Designing a minibinder against RlpA

Our target is RlpA, a probable endolytic peptidoglycan transglycosylase from bacteria, and the sequence shown may be just one domain of it. The site is formed mostly by loops, bordered by a short helix and some strand residues.

Target sequence: MRRLSGTALSAFVLLATGCLAPRPVYRAGPSVTRLLGGFEQRGVASFYGTGFQGRLTASGEVFDMNDMTCAHRTLPFGTILRVENLGNGREATVRVNDRGPFVGGRIIDLSRGAAERLGMLESGTAEVLLRVVGVEDDS

Starting binder, with 64 residues in three helices: MTPEQKEELEEVYLSALPYIGEPEIADAKLDKFDELIEKYGVTPEERKELDFEFSKEQERRLAQ

In silico complex, binder last:
Amino acid sequence: MRRLSGTALSAFVLLATGCLAPRPVYRAGPSVTRLLGGFEQRGVASFYGTGFQGRLTASGEVFDMNDMTCAHRTLPFGTILRVENLGNGREATVRVNDRGPFVGGRIIDLSRGAAERLGMLESGTAEVLLRVVGVEDDS
Amino acid sequence: MTPEQKEELEEVYLSALPYIGEPEIADAKLDKFDELIEKYGVTPEERKELDFEFSKEQERRLAQ
């Protein structure tokens, strides 16, 4: 198998330096549009601790806690989510760039910036509703 | 982990793909993936590499 030999992180590091470059590596194909249209998920959100700043996410990006990003177990990297905090009605839009959470009952881990916009820094967690609103492309 | 274990992990990970719009079903598939991760003693560093590699295959299939 010739897909990625264990040097994939090095290749992603090189690509990460071009964060202003056009992004539509993967336009939503017909199957993604059909599978994710109408997506909703309700559950508990938490957010990353500050110790993750500067580490690589599973997509190979450098994590910046001030960006509007999140970890999700299955949604494709580049998926754009509307997150509603059901406890206070605040909303934020985030992009999936990481995998997790892997244990416990949580469905999403948010960047600190997203958690701040959602008003959940003090509580540490919130009940949220997720909706897919797009997939990252050159739009 | 062995090549056979990695192949099984990929198969289980990708079994969630048809159900990414149905989170309850997708989560059940990934609960099995996490169970195998623990069973096979996959380290956090190996898990991160698998997450990257298997997500690339997921993206390839979804782009079709």

Every structure and outcome here comes from a prediction model, and real binding may differ.

At the start, the binder's second helix offers D27, D31 and D34 to target R73, while its third helix runs past target F77, R99 and F102. We try mutations in turn, always on the best design so far.

We begin with K48H, in the third helix, where the lysine hydrogen-bonds to the backbone of target L56. Predicted binding remains comparable. The histidine keeps that bond, adds one to the backbone of T57 and rests against L56, T57 and A58. These extra contacts bring no clear gain, so we keep the starting design.

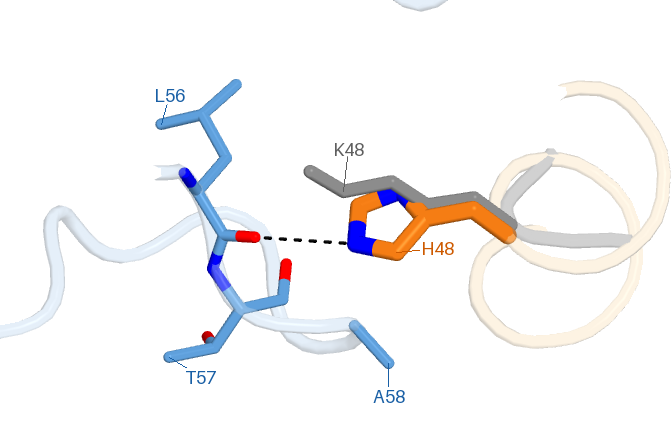
K48H beside target L56, T57 and A58, with the old side chain gray, the new one orange and target residues blue. Only one of the repeated predictions is pictured each time, with dashes for its possible hydrogen bonds; the discussion ignores those that don't recur across predictions.

Next come Y13V, R47V and S55E together. Binder Y13 and S55 both hydrogen-bond to target R99, S55 also touches F77, and binder R47 lies against target F102. With these included, the binder is expected to fall far behind the starting design. The model cannot place it reliably. Valine lacks the reach of tyrosine or arginine, and glutamate may crowd the serine's spot, but we cannot separate these effects.

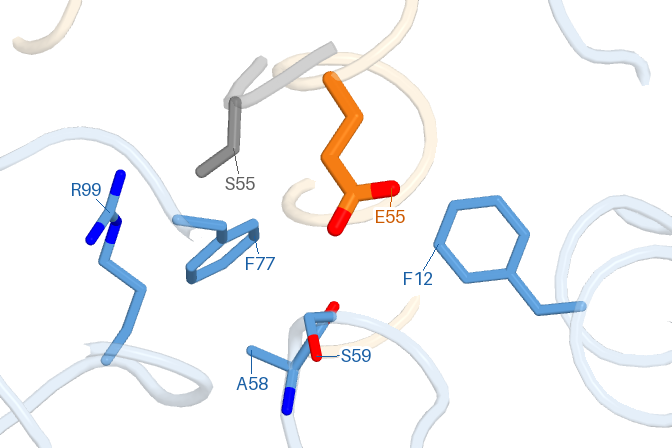
S55E with target A58, S59, F77 and R99.

Now we pair S55E with P23K, replacing a second-helix proline that sits against target F39 and Q41. When this pair is modeled, the complex is greatly destabilized. Again no dependable arrangement emerges. S55E is common to both designs, which makes it a suspect, though losing the proline could also matter.

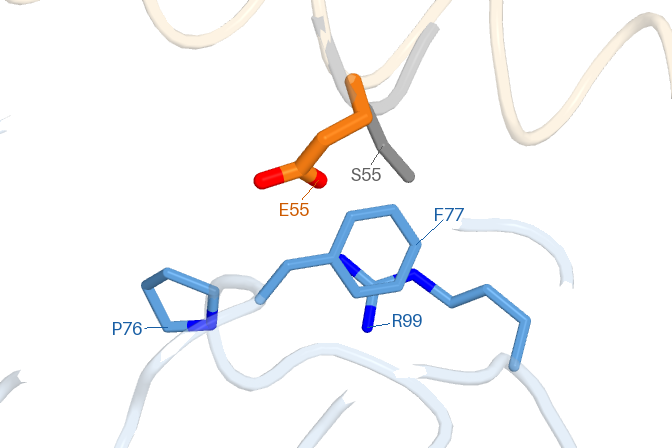
S55E with target P76, F77 and R99.

S55N changes only that serine, between target F77 and R99. Predicted binding deteriorates sharply. The asparagine keeps both contacts, but the binder shifts, and its Q58 loses hydrogen bonds to target R99 and the backbone of T74. The likely lesson is that there is little room here for anything larger than serine.

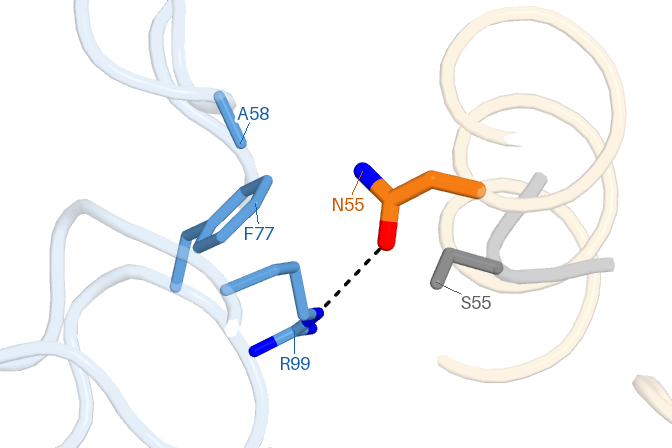
S55N with target A58, F77 and R99.

K56Y and R60W replace two third-helix residues that have no steady contact with the target. Carrying them, the binder is predicted to do far worse than the starting design. Its position becomes uncertain. Lost contacts cannot explain this, though trading two positive charges for bulky rings may make this face less suitable.

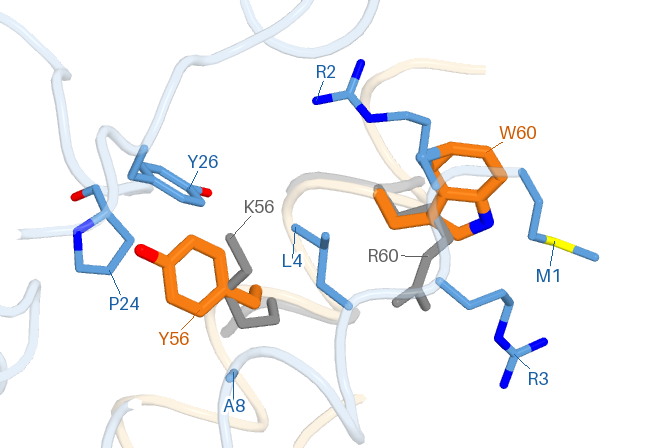
K56Y and R60W with target residues including L4, P24 and Y26.

The next design combines E7K, R47E and F54I. Of the old residues, only R47 holds a steady contact, against target F102. The modeled complex is strongly destabilized, with no trustworthy placement. Arginine can lie favorably along an aromatic ring, as glutamate does poorly, but the other two mutations may contribute.

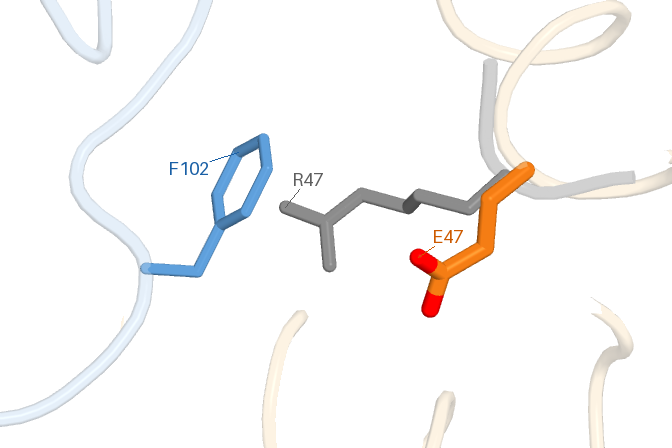
R47E beside target F102.

Then we try F52H and K56R. Binder F52 leans on target S59, while K56 has no regular partner. Binding is predicted to improve. H52 hydrogen-bonds to the backbone of target A58, and R56 just grazes S59. A polar ring plausibly suits this exposed loop backbone better than phenylalanine, although neither mutation is tested alone. Both go forward in the best design so far.

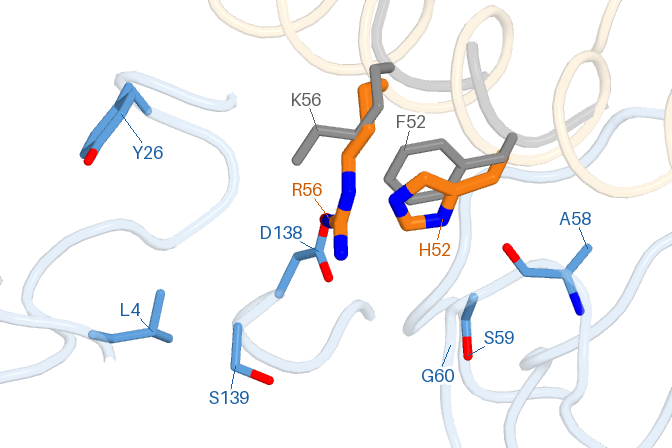
F52H and K56R with target residues including A58, S59 and G60.

L62I alters a leucine near the end of the third helix, nestled against target V32 and P76. With it, the binder is expected to underperform the best design so far. Isoleucine touches the same residues, so the contacts do not explain the drop. Its branch near the backbone may simply suit the helix less well. We keep leucine.

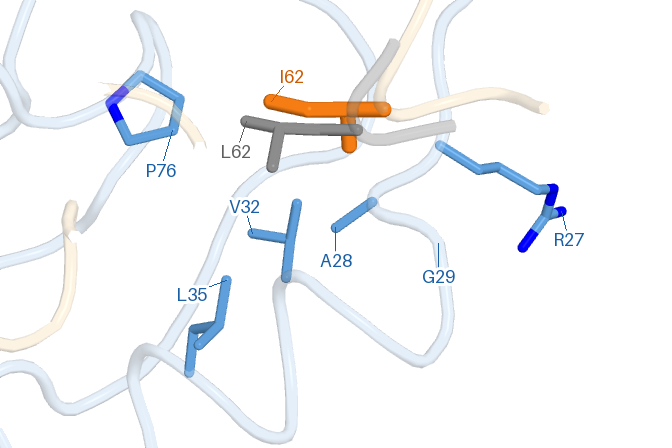
L62I with target V32, L35 and P76.

E59K reverses the charge of a residue that at this point only brushes target P76 and F77. When it is modeled, the complex is stabilized. The lysine hydrogen-bonds to the backbones of target F77 and E136. It can donate to backbone carbonyls, as glutamate cannot, and its charge probably suits the target's acidic tail. K59 joins the best design so far.

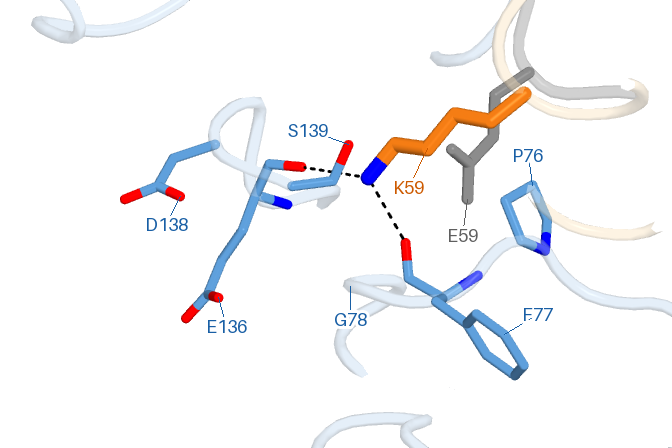
E59K with target F77, E136 and D138.

Now consider P23N, Q58D and Q64W. Binder P23 rests on target F39 and Q41, Q58 hydrogen-bonds to target R99 and the backbone of T74, and Q64 has no lasting contact. Predicted binding deteriorates greatly, and the model settles on no convincing arrangement. Aspartate is shorter than glutamine and lacks its donor group, so it probably cannot make the same bridge, though the other mutations could share the blame.

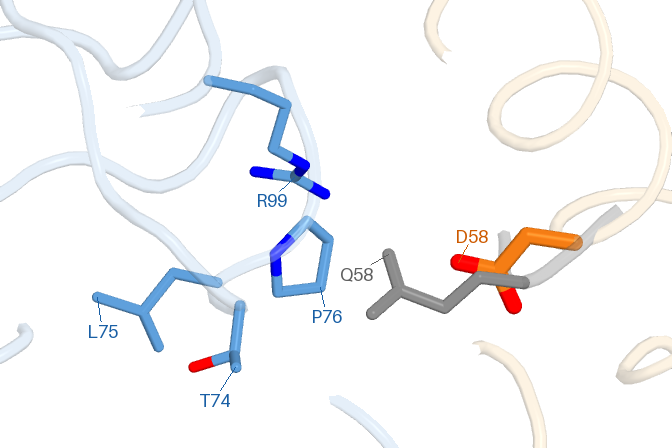
Q58D with target T74, P76 and R99.

We return to K48H, this time with D51Y. In the best design so far, K48 touches target A58 and forms a salt bridge with D98, while D51 lies against target R99. With this pair, the binder is expected to trail far behind. H48 settles along target L56 to A58, and Y51 touches A58, R99 and F102. Elsewhere, binder P23 leaves target F39, and L30 and H52 lose their hydrogen bonds. Since K48H made little difference earlier, suspicion falls on the tyrosine.

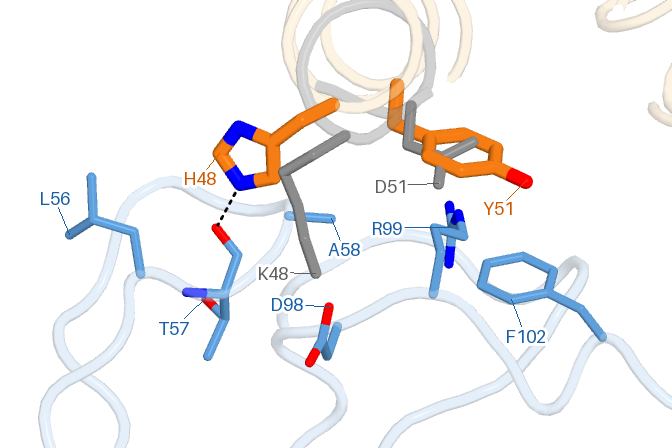
K48H and D51Y with target A58, D98, R99 and F102.

The following design pairs D51Y, again replacing the aspartate beside target R99, with L17V, at a first-helix position without steady contact. The modeled complex is destabilized. V17 skims target L35, and Y51 makes the same contacts as before, but binder K48 loses its salt bridge and K59 its backbone bonds. In both designs, then, the big ring seems to gain local packing at the expense of polar contacts elsewhere. We keep neither mutation.

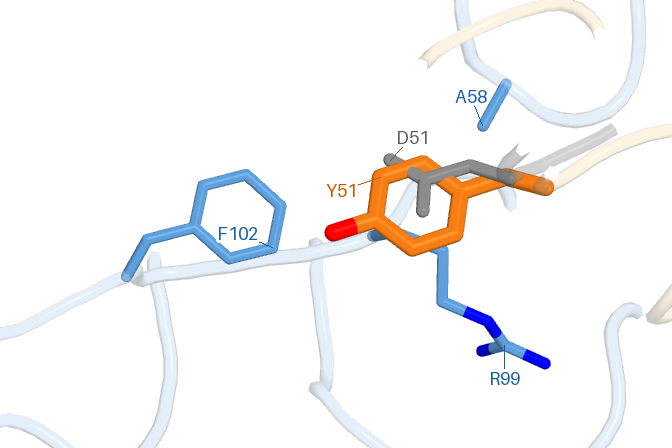
D51Y with target A58, R99 and F102.

K59Y replaces the lysine that bonds to the backbones of target F77 and E136. Predicted binding falls steeply. The tyrosine lies against target Y26 and R27 instead. Having seen glutamate, lysine and tyrosine here, we can infer that this position favors a flexible, positively charged donor.

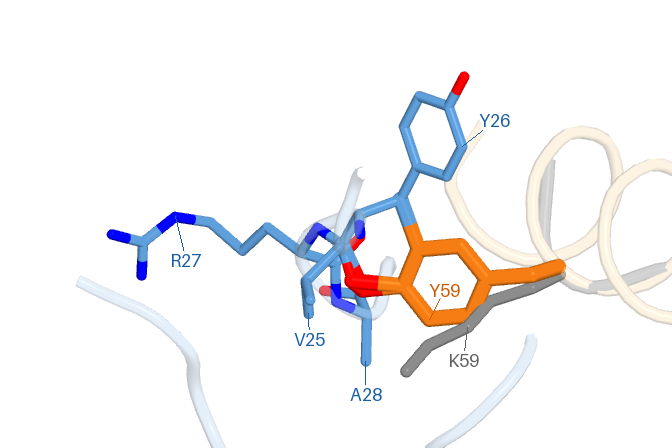
K59Y with target Y26 and R27.

Next are G21E, S55I and Q58A. The binder's loop residue G21 lightly touches target L35, L36 and F39, S55 meets F77 and R99, and Q58 bridges T74 and R99. With all three, the binder is predicted to lag far behind the best design so far, and it finds no reliable position. Any of them could be responsible: a charge arrives beside a nonpolar patch, position 55 grows again, and the bridge is removed.

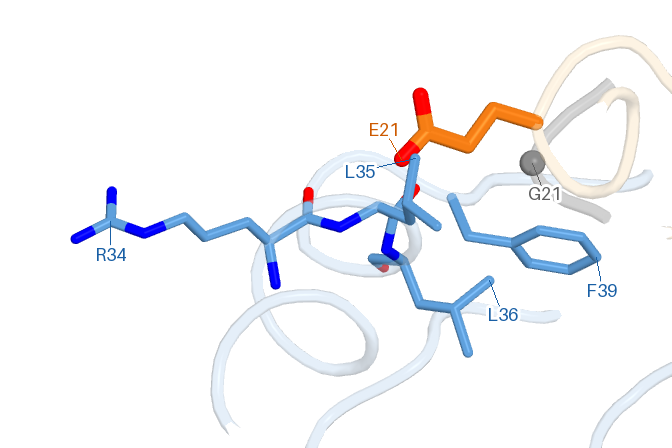
G21E with target L35, L36 and F39.

P23L and D34E change the proline against target F39 and Q41 and an aspartate salt-bridged to target R73. When they are modeled, the complex is severely destabilized. The binder's placement is doubtful even though glutamate preserves the charge. Proline may be needed to shape the start of the second helix, or the longer acid may fit poorly.

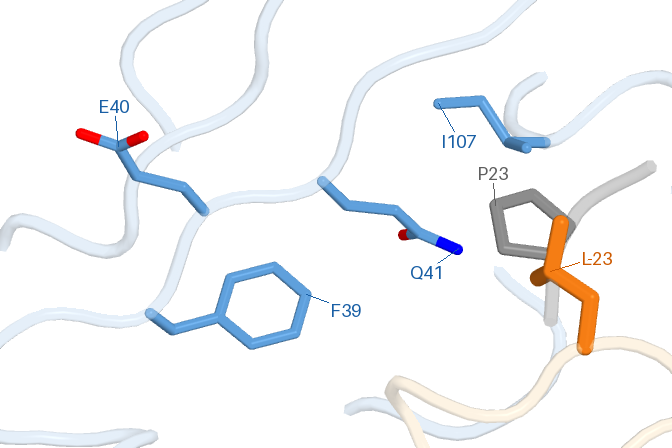
P23L with target F39, E40 and Q41.

Now L17V comes back with L30M and V42I. Binder L30 touches target R73 and T74 and makes a backbone hydrogen bond with R73, while L17 and the loop residue V42 have no steady contacts. Predicted binding improves. M30 keeps the hydrogen bond and the packing on T74, V17 just reaches target L35, and I42 stays clear, while K48 loses its salt bridge to target D98. The contacts offer no obvious reason for the gain, which may come from packing within the binder. All three mutations go forward.

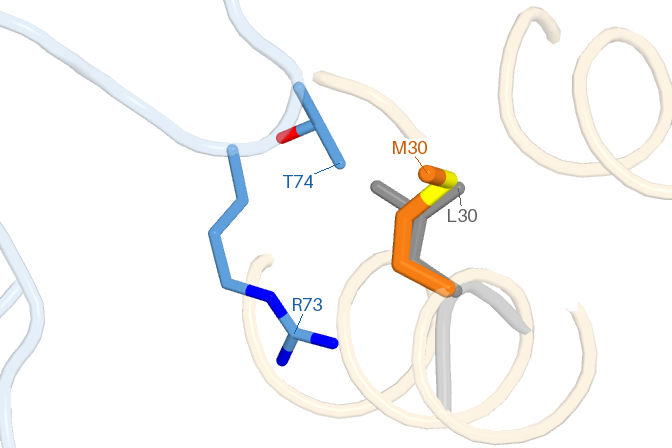
L30M with target R73 and T74.

A26H enlarges a second-helix alanine that sits against target T74. With it, the binder is expected to do far worse than the best design so far. The histidine still touches T74, and binder H52 and L62 even gain contacts with target S59 and S31. The contacts leave the loss unexplained, though the ring may be too large for this spot. We keep alanine.

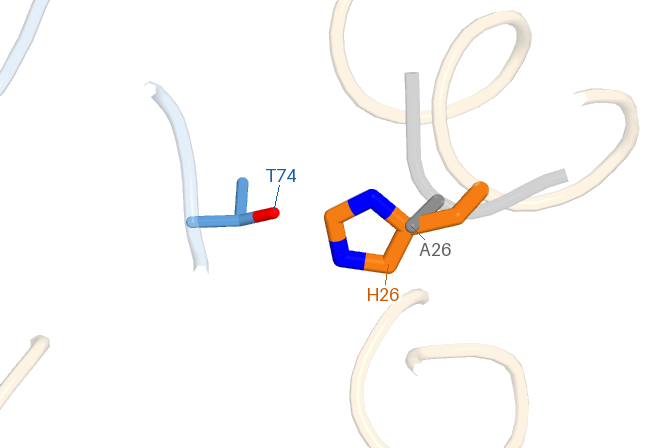
A26H beside target T74.

The best design overall carries L17V, L30M, V42I, F52H, K56R and E59K. It is predicted to bind far better than the start, with a confidently modeled interface.

Final sequence: MTPEQKEELEEVYLSAVPYIGEPEIADAKMDKFDELIEKYGITPEERKELDHEFSREQKRRLAQ

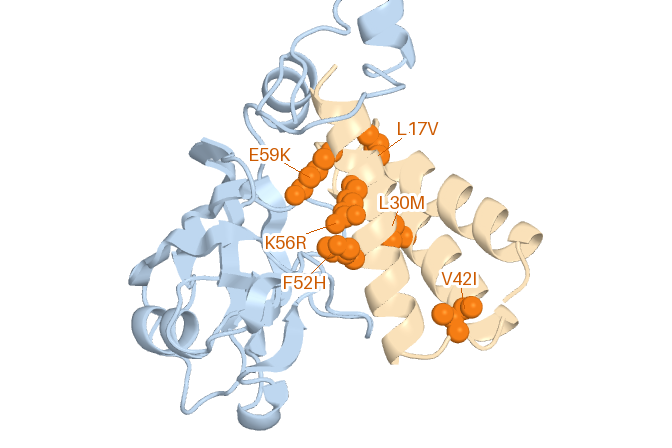
The final complex, with the target pale blue, the binder pale orange and the mutated side chains as orange spheres.

So what does this target want? The predictions favor a binder with acidic D27, D31 and D34 around target R73, and with Y13, D51 and Q58 around target R99. They favor nonpolar I20, P23 and L62 against the surface formed by target V32, L35, L36, F39 and P76, and R47 along target F102. Several of these residues change only in combination, or never, so their individual importance is uncertain.

Toward the edges, the predictions favor hydrogen-bond donors at binder positions 48 and 52 for the backbone of target L56 to A58, and lysine at 59, which in the final model forms a salt bridge with target D138. They favor staying small at binder positions 26 and 55, and avoiding tyrosine at 51 or 59 and isoleucine at 62. On this surface, extra contacts alone do not make a better predicted binder.